Designing a helical minibinder for a DUF4296 domain-containing protein

How does a small protein cover a surface where oily and charged groups sit side by side? The target, a DUF4296 domain-containing protein from Cytophagales, offered a mostly helical site mixing tyrosines and methionines with serines, histidine and acidic residues. A binder there has to bury nonpolar surface without stranding polar groups away from water.

Target sequence: MRTIKWAVMLIFLSCNENSKPPKDILGREKMAEILADIHMAESRVSKMNLRSMDSSVVVFSKLQQDIWAKYEVDSSLYNKSYSYYASNPEAMNSLYEIVTQKLEKTDTTSVKQ

Starting binder, 78 residues: SSIKRLISRIFDLRFDMHNIEFALQNGVNVAAVVASVAADADDADGDEDSDEENAEEIARKIFKKLFKEILELQRELL

Predicted complex (target, then binder):
Amino acid sequence: MRTIKWAVMLIFLSCNENSKPPKDILGREKMAEILADIHMAESRVSKMNLRSMDSSVVVFSKLQQDIWAKYEVDSSLYNKSYSYYASNPEAMNSLYEIVTQKLEKTDTTSVKQ
Amino acid sequence: SSIKRLISRIFDLRFDMHNIEFALQNGVNVAAVVASVAADADDADGDEDSDEENAEEIARKIFKKLFKEILELQRELL
């Protein structure tokens, strides 16, 4: 009984993770949407002026979970993508132009580039 | 522009915060991650090393400091 369970695990490197291989990196557009929502959540928490940073962390954690649900991503995919952009200056610059445009929703209409 | 500079600074702070959070969650290399990030922190006087518990306490302080800086920068952005 136990050997059968072990043999399956040995042959297979955690099939649960492999059924959806995490080699995808979030594309610039989707990553920028996520980051823009994260920036807005951080700004919202900042304006709440909570008494302790521990409370601010808890509130932000809830907002971040809503963002994960909205975009159907998990923290693993997000963190992997974050590391990619952090280590790739050209991709990071391209990403942040999009993020900046999304955050300028107050619309300086003349600044689209 | 100042918006791009603020967003870029927040991105860098968040990267350090994510590294510390990952180390704390897994209990792995906490002292090394603290040392790497502490180059940005103003404190870290000591010898690091004696105990993992001490490194964990320092890591939590740095995490909160980084998050606080992010929140302050976000106020400027909005």

The binder met the site through helices 1 and 3. All structures and effects on binding described here were computed, and none was measured. A script chose the swaps, which are always in the binder, and each design was built on and compared with the best design so far.

Design 1. F63I and Q74Y changed helix 3, where F63 had touched the target's V57, and Q74 had hydrogen-bonded to its H39 and E42 beside S43. The predicted effect was negative. No reliable binding geometry emerged, leaving the cause open.

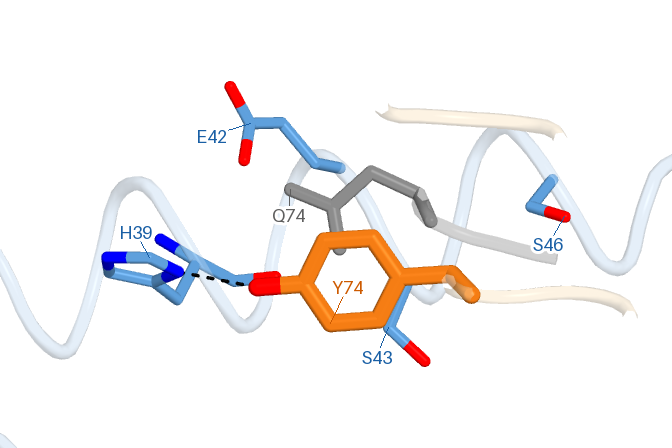
Q74Y near the target's H39, E42 and S43, with the old side chain gray, the new one orange and target residues blue. In every panel, a dashed line is a polar contact in that particular model; the text counts only contacts that most of the models share.

Design 2. I70H and R75Q replaced residues resting against the target's E42 and S46, respectively. The modelled interaction got much weaker. The binder could not be placed with confidence, and neither swap could be singled out.

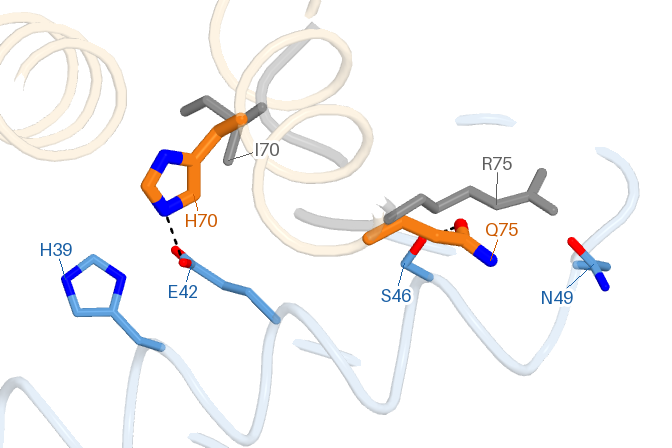
R75Q and I70H with the target's H39, E42, S46 and N49.

Design 3. I10L, F11M and F67M came together. On the target, I10 had touched H39, F11 had lain among Y82, Y85, A86, M92 and Y96, and F67 had covered M53, S56, V57 and F60. This was a far poorer predicted binder, with an uncertain pose. Exchanging both rigid rings for flexible methionines may have loosened both helices.

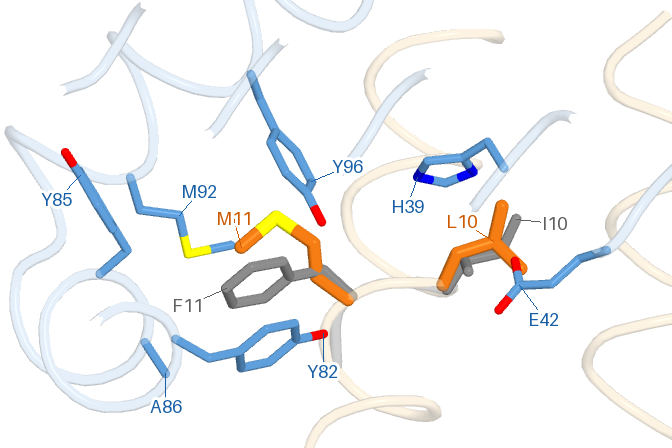
F11M and I10L, laid onto the earlier design's pose, near the target's H39, Y82 and Y96.

Design 4. F11A and F67M removed the same rings from the target's Y82 and M53 patches. The predicted effect was strongly negative, again without a dependable pose. F67M, common to both designs, was a suspect but was never tested alone.

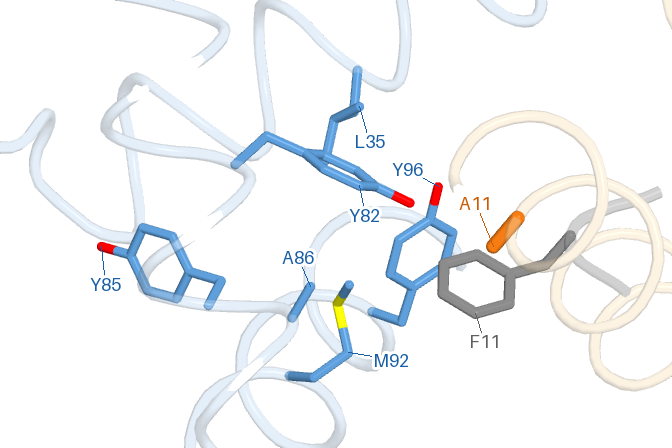
F11A among the target's Y82, Y85, A86, M92 and Y96.

Design 5. R14T and K64E altered two salt-bridging residues: R14 had paired with the target's E42 and touched Y82, while K64 had paired with D54 and touched M53. The modelled interaction weakened. The pose was unresolved, though a glutamate facing D54 could plausibly have been repelled.

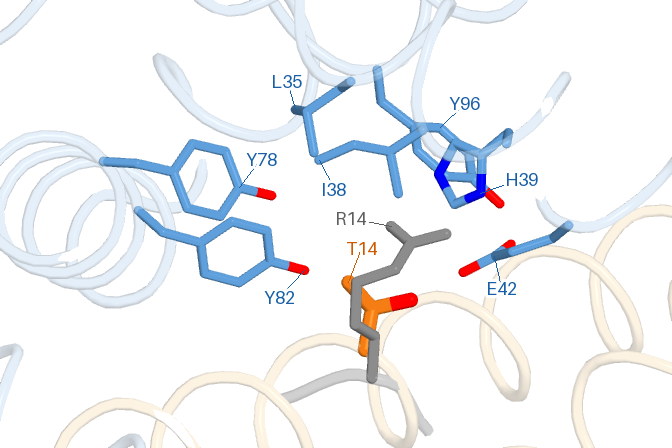
R14T near the target's E42, Y78 and Y82.

Design 6. I7M and I10W changed neighbors on helix 1. Both had touched the target's H39, and I7 had also reached Y96, T100 and L103. Predicted binding was essentially unchanged. M7 kept that packing, and W10 added L35 and a hydrogen bond to E42. The binder shifted, however, and its F11 left the target's Y82, perhaps cancelling the gain.

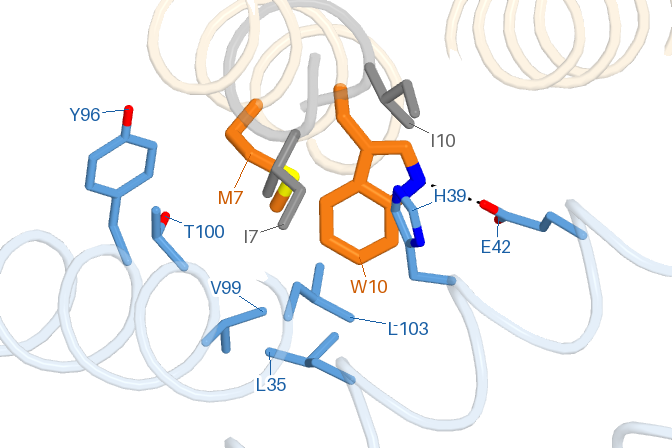
I7M and I10W with the target's L35, H39, E42, Y96 and L103.

Design 7. F11N put a small amide in place of the ring lying between the target's Y82 and Y96. The predicted effect was neutral. N11 touched only Y96, suggesting that the ring's broad contact had contributed less than its size implied.

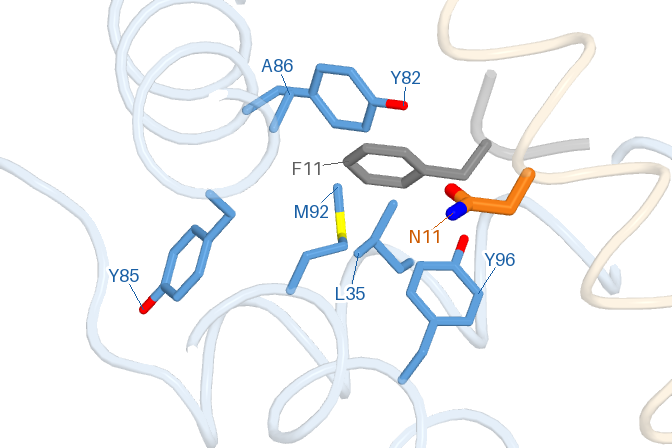
F11N beside the target's Y82, M92 and Y96.

Design 8. F11V and R14L replaced that ring and the arginine paired with the target's E42. The result was a much poorer predicted binder. With no trustworthy pose, there were no contacts to explain why.

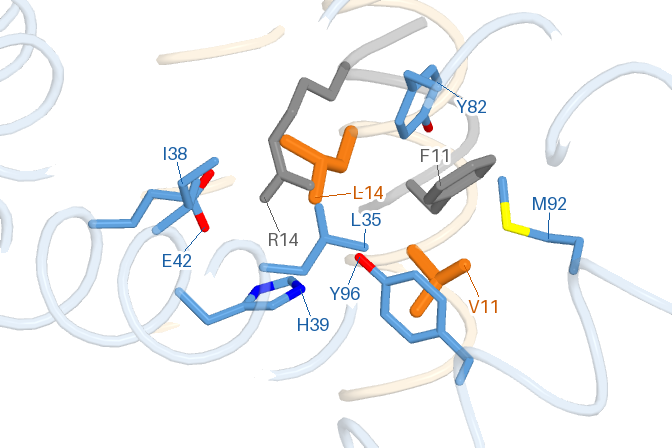
F11V and R14L near the target's H39, E42, Y82 and Y96.

Design 9. F11A, R14T and F63Y combined changes at the ring by the target's Y96, the arginine by E42 and the ring on V57. The modelled interaction got stronger, making this the best design so far. A11 touched Y96, T14 touched Y82, and Y63 stayed on V57. The binder shifted, its H18 gaining contact with the target's N79 and a hydrogen bond to S83. Smaller side chains may have let helix 1 settle differently, although no swap was isolated. F11A and R14T had each appeared in a weaker design, so their companions seemed to matter.

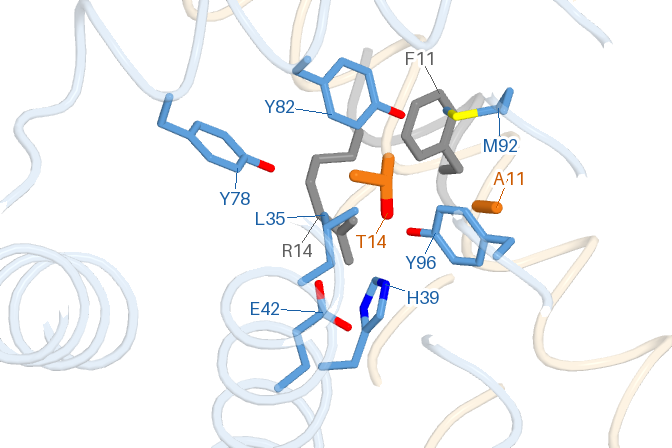
F11A and R14T with the target's E42, Y82 and Y96.

Design 10. I70K placed a positive charge where isoleucine had leaned on the target's E42. The predicted effect was negative. K70 did form a salt bridge with E42, but the binder's L71 lost contact with V45 and its backbone hydrogen bond to S46, and I7 left L103. Those losses may have outweighed the new charge pair.

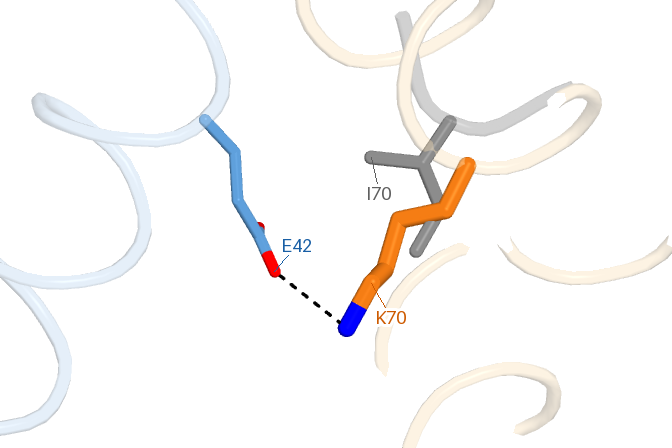
I70K beside the target's E42.

Design 11. F15G deleted the side chain of a residue that had touched the target's A86 and bonded to Y82 through a backbone hydrogen bond. The modelled interaction held steady. That bond survived, so the ring was probably dispensable.

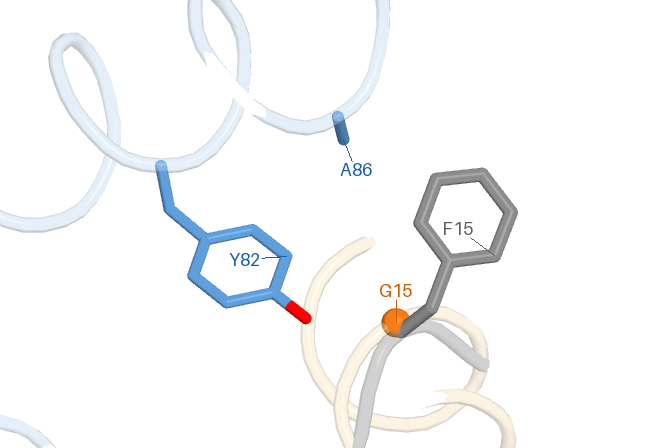
F15G near the target's Y82 and A86.

Design 12. I10T, A11F and K64Q changed residues facing the target's H39, Y96 and D54, respectively. A poorer predicted binder resulted. T10 only grazed E42, and Q64 traded the salt bridge for a hydrogen bond. F11 reached widely, from L35 to V99, but the binder moved and its H18 lost N79 and S83. The restored bulk may have undone the seating of helix 1.

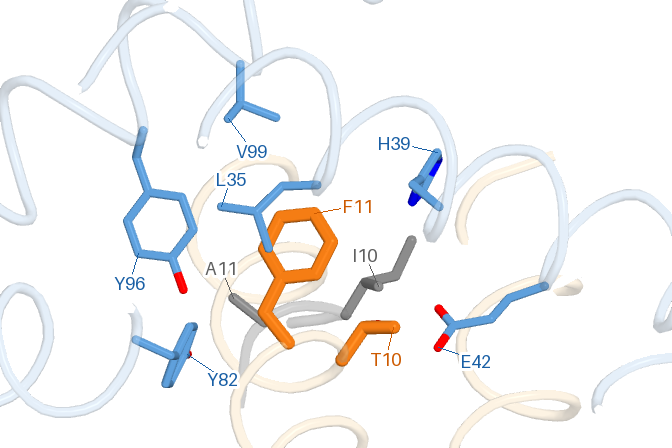
A11F and I10T with the target's L35, H39, E42, Y82 and Y96.

Design 13. F22T and Q74L replaced a ring with no lasting target contact and a glutamine hydrogen-bonded to the target's E42 and H39 backbone. The predicted effect was positive, and both swaps entered the best design so far. T22 had no steady partner either, while L74 nestled against H39, E42 and S43. The binder's L78 gained M40, S43 and a backbone hydrogen bond to K47. Leucine probably suited the carbon-rich parts of these polar neighbors, though F22T could have contributed indirectly.

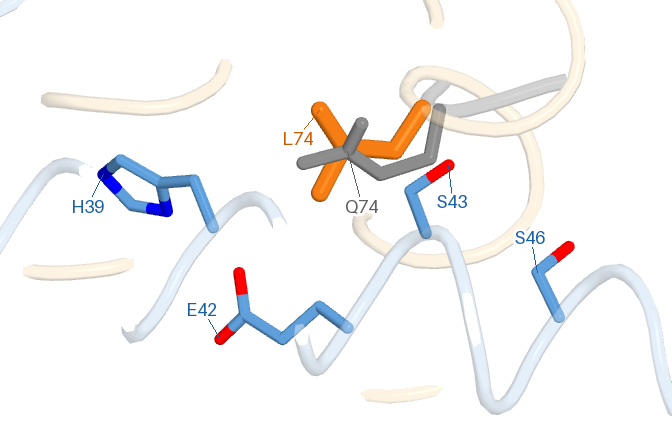
Q74L among the target's H39, E42, S43 and S46.

Design 14. A11W, Q25N and L78N were made together. A11 had touched the target's Y96, Q25 had brushed N79, and L78 had lain against M40, S43 and D107. The modelled interaction became weaker. W11 added M92 and N93, and N25 still skimmed N79, but N78 touched only K47. Losing the nonpolar contact at the binder's tail was one plausible cause.

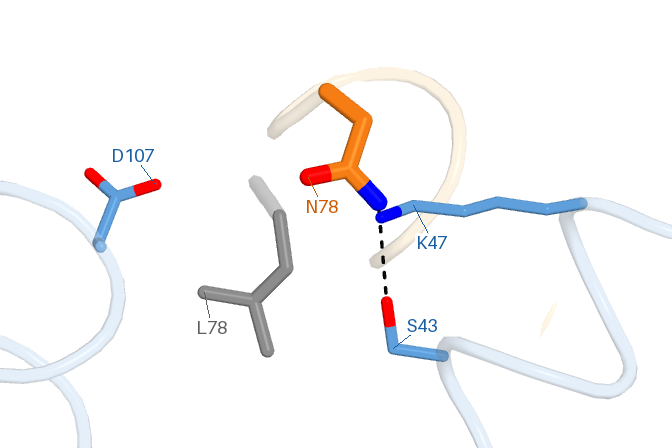
L78N near the target's S43, K47 and D107, with the old binder laid onto the new pose.

Design 15. I7M and K64R were conservative swaps at residues touching the target's Y96 and T100 and pairing with its D54, respectively. This was about as good a predicted binder as before. M7 added L103, and R64 kept the salt bridge while touching M53. Both apparently did much the same job as their predecessors.

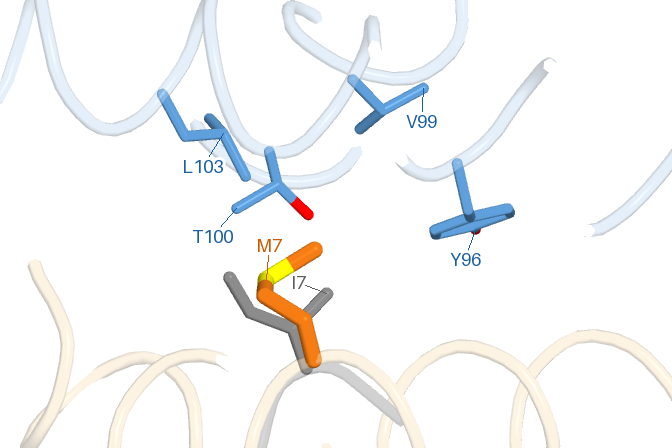
I7M with the target's Y96, V99, T100 and L103.

Design 16. I3V, I10N and H18Y all lay in helix 1. On the target, I3 had grazed E104, I10 had touched H39, and H18 had met N79, Y82 and S83. The predicted effect was sharply negative, and no pose was convincing. A polar residue at 10 or the loss of histidine's hydrogen bond might have been responsible.

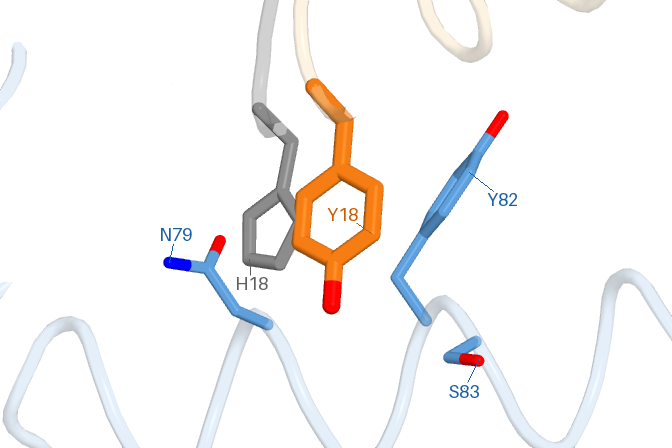
H18Y near the target's N79, Y82 and S83.

Design 17. L71F enlarged a residue set against the target's E42 and S46. The modelled interaction grew weaker. F71 also reached V45, M53 and S56, but the backbone hydrogen bond to S46 disappeared and the binder's F67 lost S56. The two rings may have competed for space.

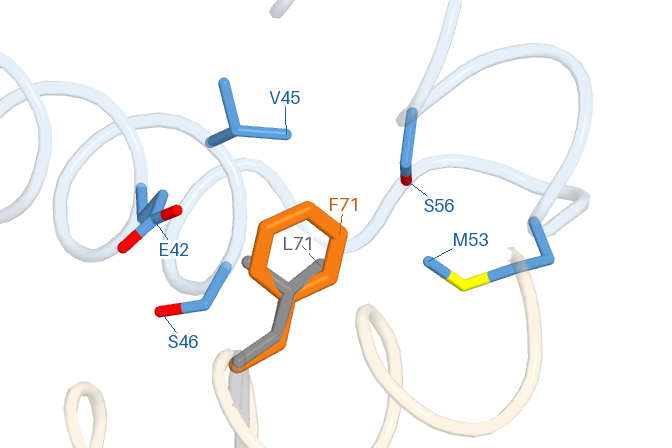
L71F among the target's E42, V45, S46, M53 and S56.

Design 18. I70K again replaced the isoleucine against the target's E42, now in a binder carrying T22 and L74. This was a better predicted binder, and the swap was kept. K70 formed the same salt bridge as in design 10, but L71 retained its backbone hydrogen bond to S46, while the binder's R75 reached the target's K47 and L78 reached L103. With Q74 no longer bonding to E42, lysine may have become a more useful partner for that carboxylate.

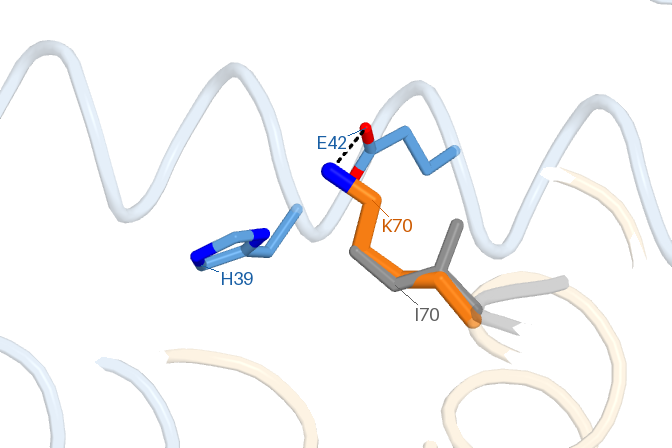
I70K with the target's H39 and E42.

Design 18 was the best overall, carrying F11A, R14T, F22T, F63Y, I70K and Q74L. It was a far better predicted binder than the start, with a confidently modelled interface.

Final sequence: SSIKRLISRIADLTFDMHNIETALQNGVNVAAVVASVAADADDADGDEDSDEENAEEIARKIYKKLFKEKLELLRELL

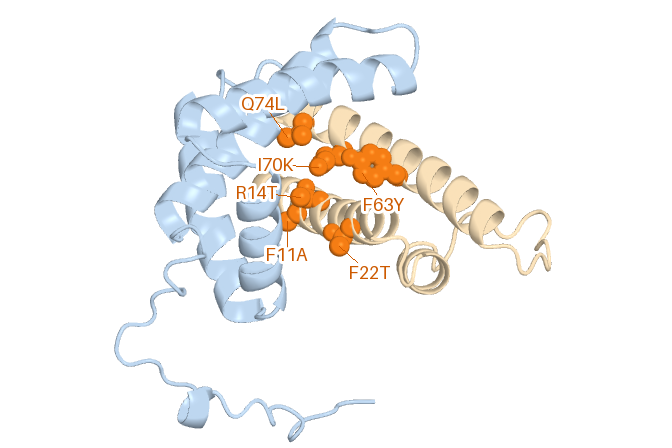
The whole final complex, with the target pale blue, the binder pale orange and side chains that differ from the start as orange spheres.

What did this target want? On binder helix 1, the predictions favored nonpolar residues at 7 and 10 against the target's Y96, T100 and H39, small ones at 11 and 14 beside Y96 and Y82, and histidine at 18 bonding to S83. The ring at 15 appeared optional.

Along helix 3 and the tail, they favored a positive charge at 64 for the target's D54, phenylalanine at 67 over M53, V57 and F60, and leucines at 71, 74 and 78 along the stretch from H39 to K47. Lysine at 70 helped predicted binding at E42 only once L74 and T22 were present. Many of these preferences rested on combined swaps and remained tentative. The predictions argued against an aromatic ring at 71 and, less directly, against an acid at 64, a polar residue at 78 or renewed bulk at 11, where extra contacts came without a stronger modelled interaction.